User: Which surface does this nanobody cover on its target, a DUF1830 domain-containing protein from Gloeothece?

Target: MTQIFSPPGTDTSQQILCCYCNDTEQTIIARITNLNQRDCERVIFPKECFFFNVPPDAKLEIYRQSIIGVIEDVIPCVELQTS

Starting nanobody: QVKLEESGGGLVQAGGSLRLSCAASERTSDDEIYAWFRQAPGAEREFVAVINWRTGNTYYADSVKGRFTISRDNAKVTVYLQMNNLKREDTAVYFCAVSLDGIASSRPEDWDYWGQGTQVTVSS

Co-folded model of the target and the binder:
């Protein structure tokens, strides 16, 4: 019989509460990826905060408009974790 | 449908403390997050604090950080807001809200269910 080992913290579908605040003057679009084929998109208006409870391996994609076009940024959600 | 009921509001002197409760009729998932919002007379409803039900992780608005503590009690299915060192600007109706899928924002429109509110009045 094979015993399945997982490192501590990866054996649980532990979710982390994350916060991303739009400190800019532009409306942005945030998209959560790496959610087992589930994606979530949200419009975030200037000075508003987005709260999301996600697995530690999730990523947040940020889309904002500039003079040249759409800028994309990708942030690991562990960097947005609350305490 | 989750029903939320706030209690614990009242009149308190500046510098005082008050504890609000938000009883939920049931839990529907492990992904839930709960928040407190408040609305002062003539103002828009503003975010105060949020808690992840499963983990207890929290986030606070800058105006209350260090003075307010959000917490929960699994057995009573209840969320609390401990308010310390209260100021006149904390006077408002306080509302409890829940997001069932753990996705919401500081905008009131992004929350699934709301309580009726409880009045907190801070006097000089």
């Amino acid at each position: 019989m094979t015993q399945i080992f997982s490192p501590p913290g990866t054996d649980t579908s532990q979710q982390i509460l994350c916060c991303y605040c739009n400190d800019t003057e532009q409306t942005i679009i945030a998209r959560i990826t790496n959610l087992n084929q589930r994606d979530c998109e949200r419009v975030i208006f200037p000075k508003e905060c987005f709260f999301f409870n996600v697995p530690p391996d999730a990523k947040l994609e940020i889309y904002r408009q500039s003079i040249i076009g759409v800028i994309e940024d990708v942030i690991p959600c562990v960097e947005l974790q609350t305490s | 449908q989750v029903k939320l009921e706030e209690s614990g509001g009242g009149l308190v002197q500046a510098g005082g403390s008050l504890r609000l409760s938000c009883a939920a009729s049931e839990r529907t998932s492990d992904d839930e997050i709960y928040a407190w919002f408040r609305q002062a007379p003539g103002a828009e409803r503003e975010f105060v604090a949020v808690i992840n039900w499963r983990t207890g992780n929290t986030y606070y608005a800058d105006s209350v950080k260090g003075r307010f503590t959000i917490s929960r009690d699994n057995a009573k299915v209840t969320v609390y807001l401990q308010m310390n060192n209260l100021k006149r600007e904390d006077t408002a109706v306080y509302f409890c809200a829940v997001s069932l899928d753990g996705i919401a924002s500081s905008r009131p429109e992004d929350w699934d269910y709301w309580g009726q509110g409880t009045q907190v009045t801070v006097s000089s």

Expert: It covers mostly strands, including target L17 and the stretch from E48 to N53, plus neighboring loops. Structures and binding outcomes here are all computed predictions, not measurements. Numbering is sequential along each chain, with no antibody scheme. Each design makes replacements in the reference, the best nanobody so far.

User: In the binder's CDR2, Y59 rests against target C19, F51 and T82. Is binding enhanced by Y59R?

Expert: No, it is predicted to be diminished, so Y59 stays. Arginine keeps only the C19 contact, and binder I103 loses target C40. A flexible, charged chain probably covers this largely nonpolar patch less well than a ring.

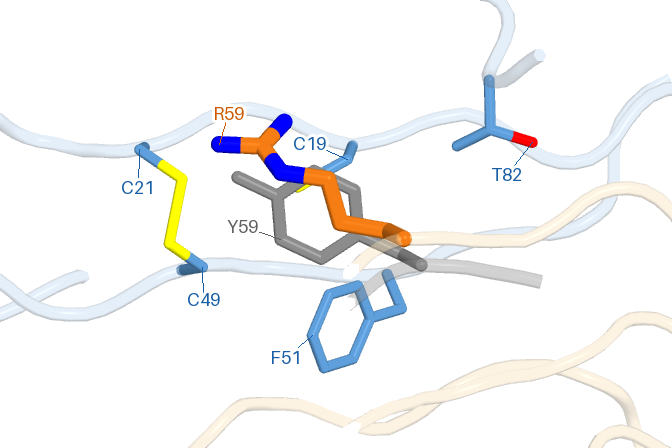
Y59R beside target C19, F51 and T82, with the old side chain gray, the new one orange and target residues blue. Here and below, any dashes link polar atoms that lie close in one sampled model; some don't hold up in repeat predictions, and the text doesn't count them.

User: Binder D31 in CDR1 makes a backbone hydrogen bond to target N53, and S106 in CDR3 hydrogen-bonds to target C49's backbone. D31N with S106T: good idea or bad idea?

Expert: Good idea: predicted affinity rises, and this becomes the reference. T106 keeps the C49 bonds, adds one to target E48 and nestles against C49 and F51. N31 only grazes the target, and binder D110 loses its salt bridge to target R42. Threonine's extra methyl may improve the fit, though neither replacement is tested alone.

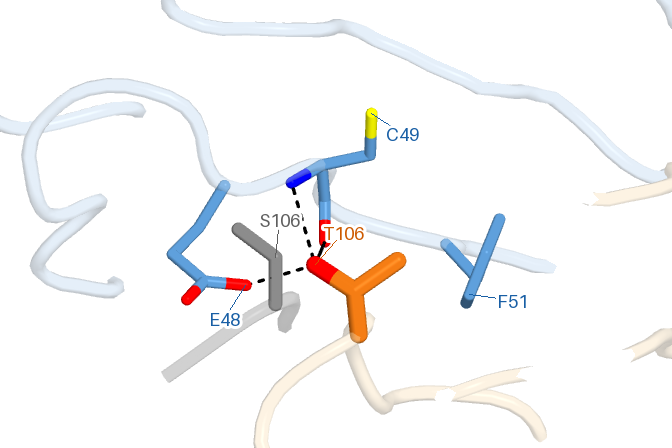
S106T beside target E48, C49 and F51.

User: Binder I33 in CDR1 touches target L17, and Y59 still covers C19, F51 and T82. Does I33F with Y59E leave binding intact?

Expert: No, it severely impairs predicted binding and is dropped. No reliable pose emerges, so new contacts are unknown. Phenylalanine might crowd L17, or glutamate might put charge on a nonpolar patch.

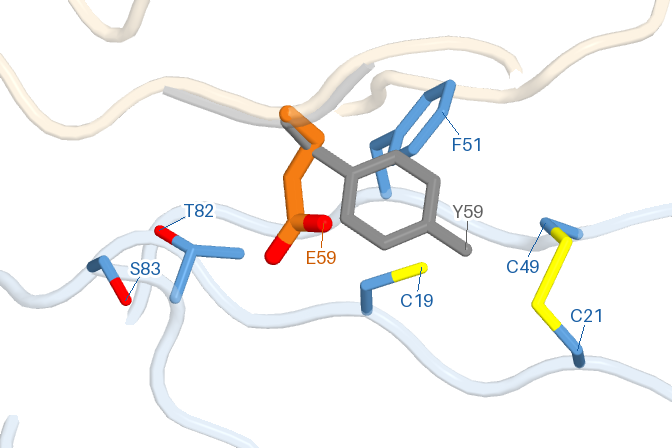
Y59E laid onto the reference pose, near target C19, F51 and T82.

User: Binder N31 grazes target Q15 and N53, while N57 in CDR2 hydrogen-bonds to the backbone of target T82 and S83. Is binding enhanced by N31D with N57V?

Expert: No, the prediction is greatly diminished, and both are discarded. D31 regains its backbone bond to N53. V57 touches T82 and S83, but its side chain cannot hydrogen-bond. That loss may matter, although its effect cannot be separated from the reversal at 31.

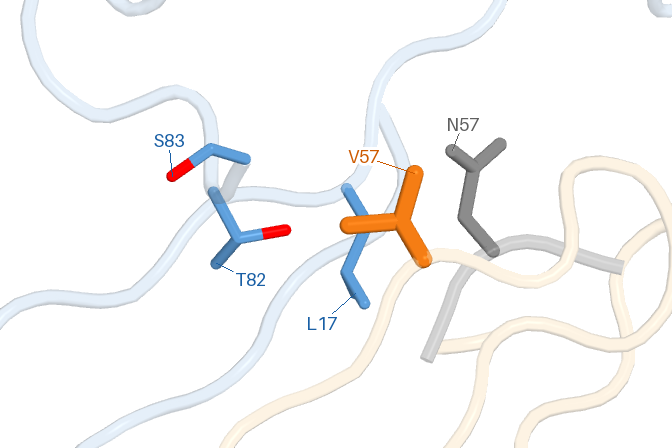
N57V beside target L17, T82 and S83.

User: In CDR3, I103 lies against target C40, R42, F50 and F52, and T106 engages E48, C49 and F51. I103E with T106H: good or bad?

Expert: Bad: predicted binding drops sharply, with no dependable pose, so the reference stands. Glutamate would bring charge into a mostly hydrophobic cluster, despite nearby R42, and histidine may be too bulky beside the target strand. Either could be responsible.

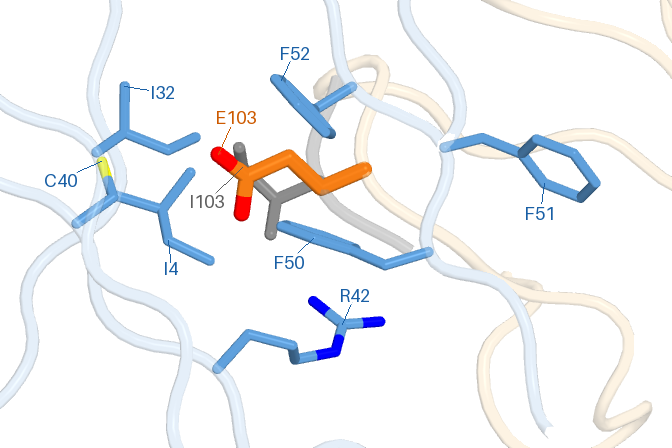
I103E among target C40, R42, F50 and F52.

User: S105 in CDR3 only brushes target C49, F50 and F51. Does S105G leave binding intact?

Expert: No, modelled binding is heavily impaired, so serine stays. Glycine also makes only light contact. Binder I103 loses target F52, while D110 regains its salt bridge to R42. These shifts hardly explain so large a drop; perhaps serine helps maintain the loop's shape.

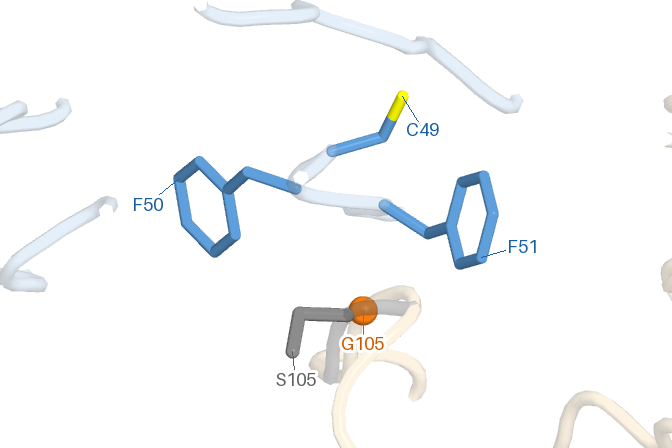
S105G beside target C49, F50 and F51.

User: Binder R54 in CDR2 grazes target T12 and Q14, and A104 in CDR3 pairs backbone to backbone with target F51. Is binding enhanced by R54F with A104F?

Expert: No, it is predicted to be far weaker, and neither is kept. The complex has no trustworthy pose. A large ring at 104 could prevent the backbones from meeting, but R54F may contribute too.

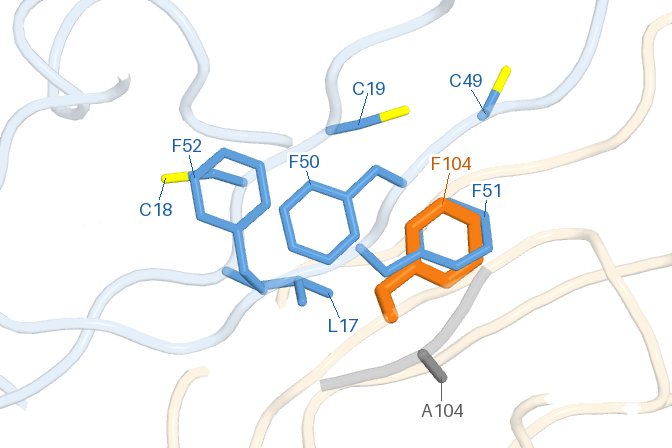
A104F laid onto the reference pose, near target L17, C19 and F51.

User: I51 in the binder's CDR2 makes only slight contact with target L17. Is I51R a good idea or a bad one?

Expert: A good one: computed affinity rises, making this the reference. Arginine itself scarcely reaches L17, but binder N31 gains a hydrogen bond to target Q15, I33 meets N53, and V50 meets L17. Meanwhile, binder N57 lets go of target T82 and S83. The benefit seems indirect, perhaps from the loops settling differently.

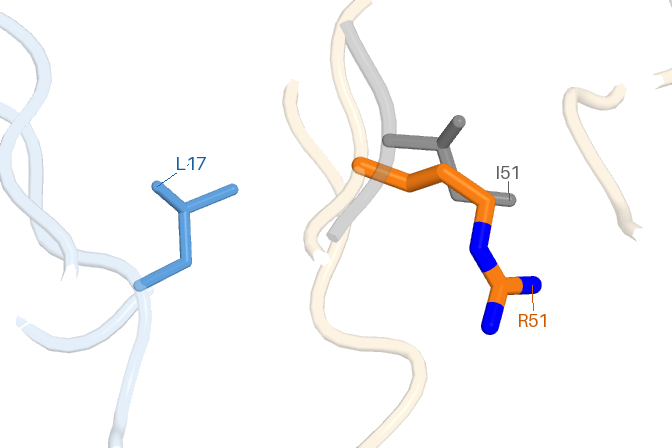
I51R near target L17.

User: Binder I33 now touches both L17 and N53 on the target. Does I33L leave binding intact?

Expert: No, it impairs predicted binding, and isoleucine remains. Leucine keeps L17 but loses N53, although binder N31 gains contact there. Binder V50 loses its contact with target L17, and T55 and N57 lose hydrogen bonds to the target backbone. The two side chains are equal in size, so the branching position probably matters.

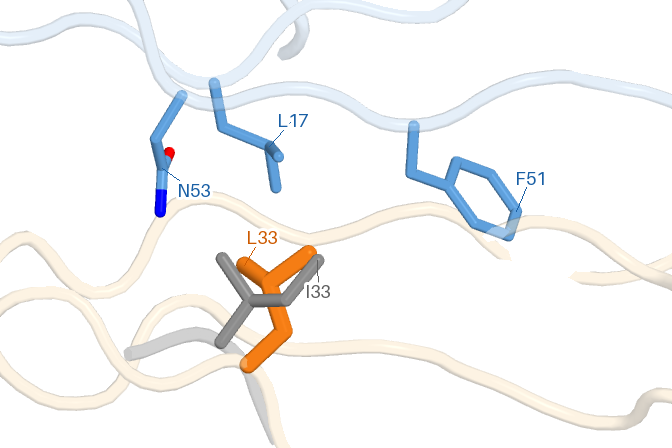
I33L beside target L17, F51 and N53.

User: Binder Y59 covers target C19, F51 and T82, and R107 in CDR3 leans on target F45 and E48. Is binding enhanced by Y59W with R107S?

Expert: No, modelled binding is diminished, so the pair is set aside. Tryptophan keeps tyrosine's partners and adds target C21 and C49, but serine loses F45 and hardly reaches E48. Binder I33, V50 and T55 also lose contacts. Shortening 107 may outweigh the wider coverage, or the larger ring may displace its neighbors.

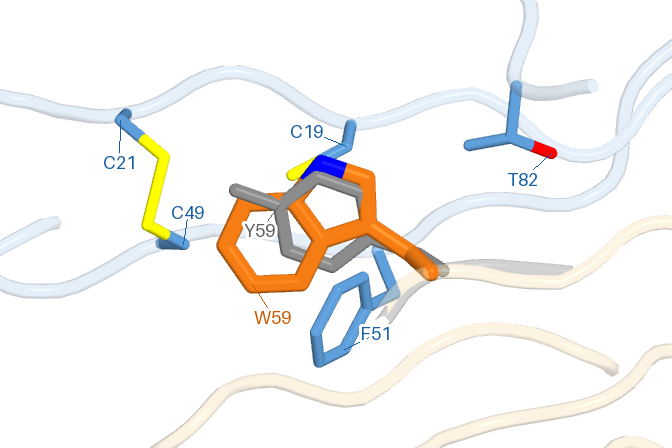
Y59W beside target C19, C21, C49, F51 and T82.

User: D101 in CDR3 sits at the fringe of target R42. Good idea or bad idea to try D101E?

Expert: Bad idea: expected binding drops, and aspartate stays. Glutamate finds no lasting target partner despite its longer reach. Binder N31, I33 and T55 lose contacts around target Q15 and N53, while N57 regains T82 and S83. Aspartate may support the loop's conformation, but the contacts leave the cause unclear.

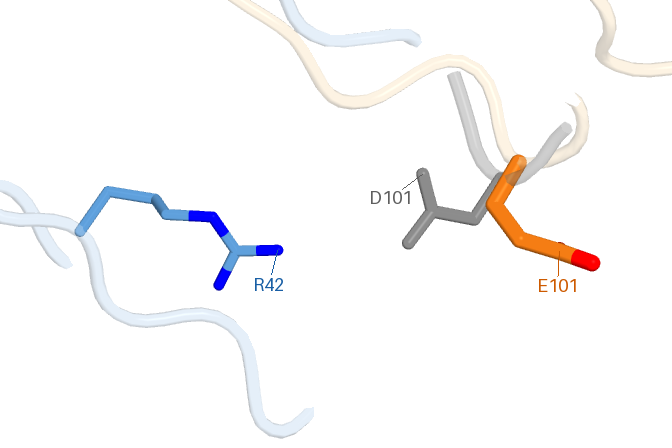
D101E near target R42.

User: Back at binder S105, with its light touch on target C49, F50 and F51, does S105M leave binding intact?

Expert: No, it is predicted to impair binding and is not kept. Methionine settles against target R42 and F50, and binder R107 bonds to target V43's backbone, but binder N31, I33 and V50 lose contacts. With glycine also unfavorable, serine's small, polar side chain may best preserve how the binder sits.

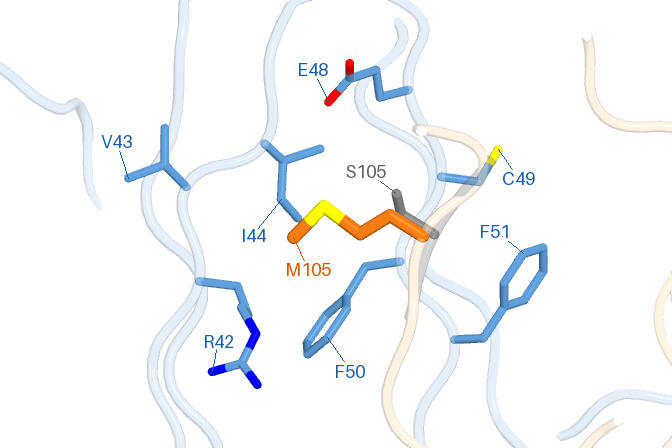
S105M beside target R42, V43 and F50.

User: G102 in CDR3 pairs with target N53's backbone, and T106 bonds to E48 and C49. Is binding enhanced by G102W with T106E?

Expert: No, predicted binding is greatly diminished, with no credible pose, so both are dropped. Tryptophan may not fit where glycine approaches the strand, and glutamate could repel target E48. Their effects cannot be separated.

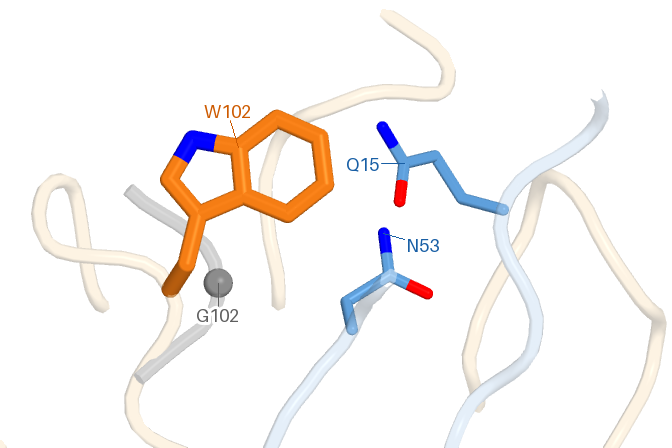
G102W laid onto the reference pose, near target Q15 and N53.

User: Binder N52 in CDR2 touches target L17 and hydrogen-bonds to N53, while T106 holds E48, C49 and F51. N52Q with T106G: good or bad?

Expert: Bad: computed binding falls steeply, and the reference is unchanged. Glutamine keeps both partners, whereas glycine retains only the backbone pairing with C49. Losing threonine's hydroxyl and methyl is a plausible cause, but binder T55, N57 and T58 also lose hydrogen bonds, so glutamine may share responsibility.

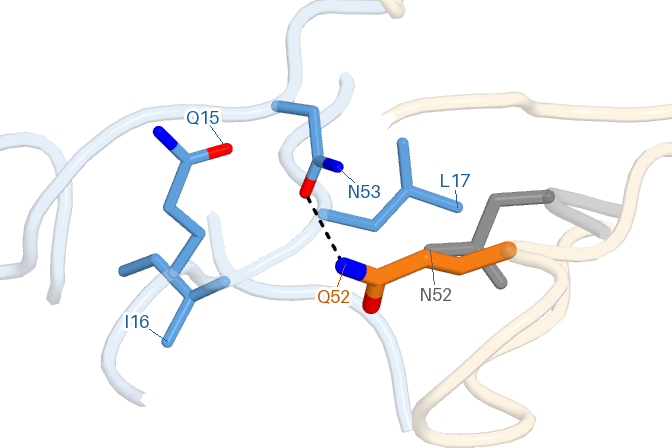
N52Q beside target L17 and N53.

User: Binder R54 now has no stable target partner, and its neighbor T55 hydrogen-bonds to target Q15's backbone. Does R54S with T55G leave binding intact?

Expert: Yes, and it improves predicted binding, giving a new reference. S54 has no lasting contact either, and G55 merely brushes Q15, but binder N57 gains a bond to target T82's backbone. Smaller residues may let this CDR2 turn relax, though neither can be credited alone.

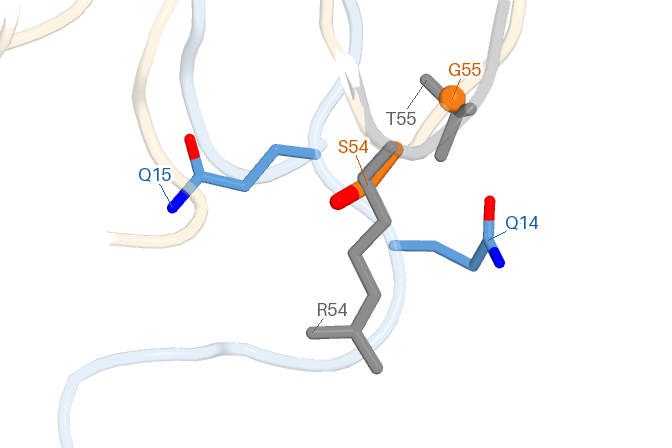
R54S and T55G near target Q14 and Q15.

User: Binder N52 still touches target L17 and bonds to N53. Is binding enhanced by N52M?

Expert: No, it is essentially unaltered in the prediction, so asparagine stays. Methionine gives up the N53 bond and lies along target Q15, I16 and L17, while binder N57 gains a bond to target Q81. The added contacts may offset the lost hydrogen bond.

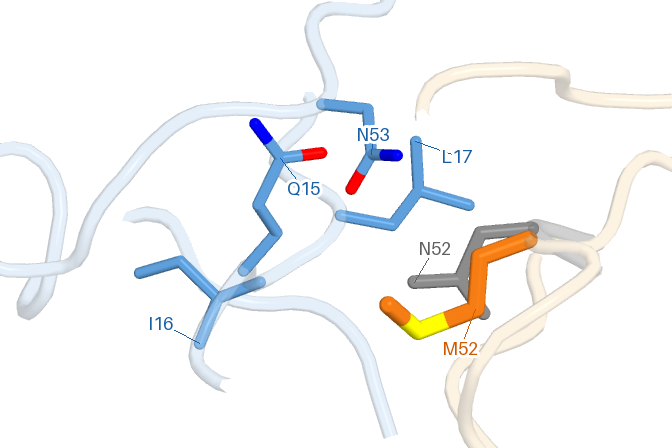
N52M beside target Q15, I16, L17 and N53.

User: Which design is best overall?

Expert: The one carrying D31N, I51R, R54S, T55G and S106T. It is predicted to bind far better than the starting nanobody, with a confidently modelled interface.

Final nanobody: QVKLEESGGGLVQAGGSLRLSCAASERTSDNEIYAWFRQAPGAEREFVAVRNWSGGNTYYADSVKGRFTISRDNAKVTVYLQMNNLKREDTAVYFCAVSLDGIASTRPEDWDYWGQGTQVTVSS

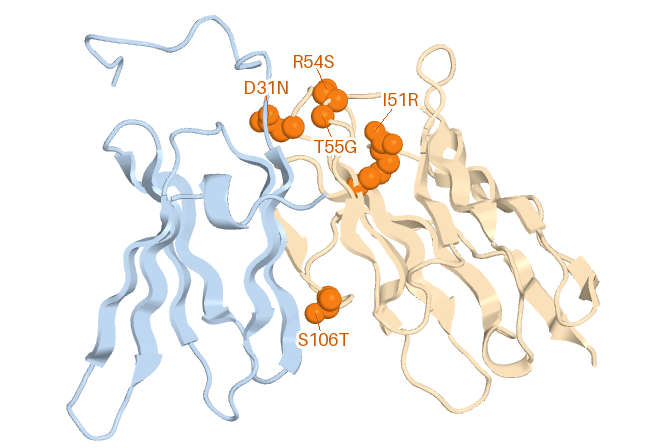
The final complex, with the target pale blue, the binder pale orange and side chains that differ from the start as orange spheres.

User: What does this target want from a binder?

Expert: The predictions favor a CDR3 running along the target strand, with binder G102, A104 and T106 pairing with the backbones of N53, F51 and C49. They favor small residues at 102 and 104, serine at 105 and threonine at 106. Hydrophobic I103 meets target C40, F50 and F52, and long R107 reaches F45 and E48.

Binder F47, V50, Y59 and W111 surround target F51, while I33 and V50 cover L17. Polar N31 and N57 supply hydrogen bonds at the edges. Position 52 accepts asparagine or methionine, and the models prefer arginine at 51 and a small pair at 54 and 55.

They disfavor arginine at 59, leucine at 33, glutamate at 101, and glycine or methionine at 105. Bulk or negative charge along the paired CDR3 stretch also looks risky, though that evidence comes from combined replacements.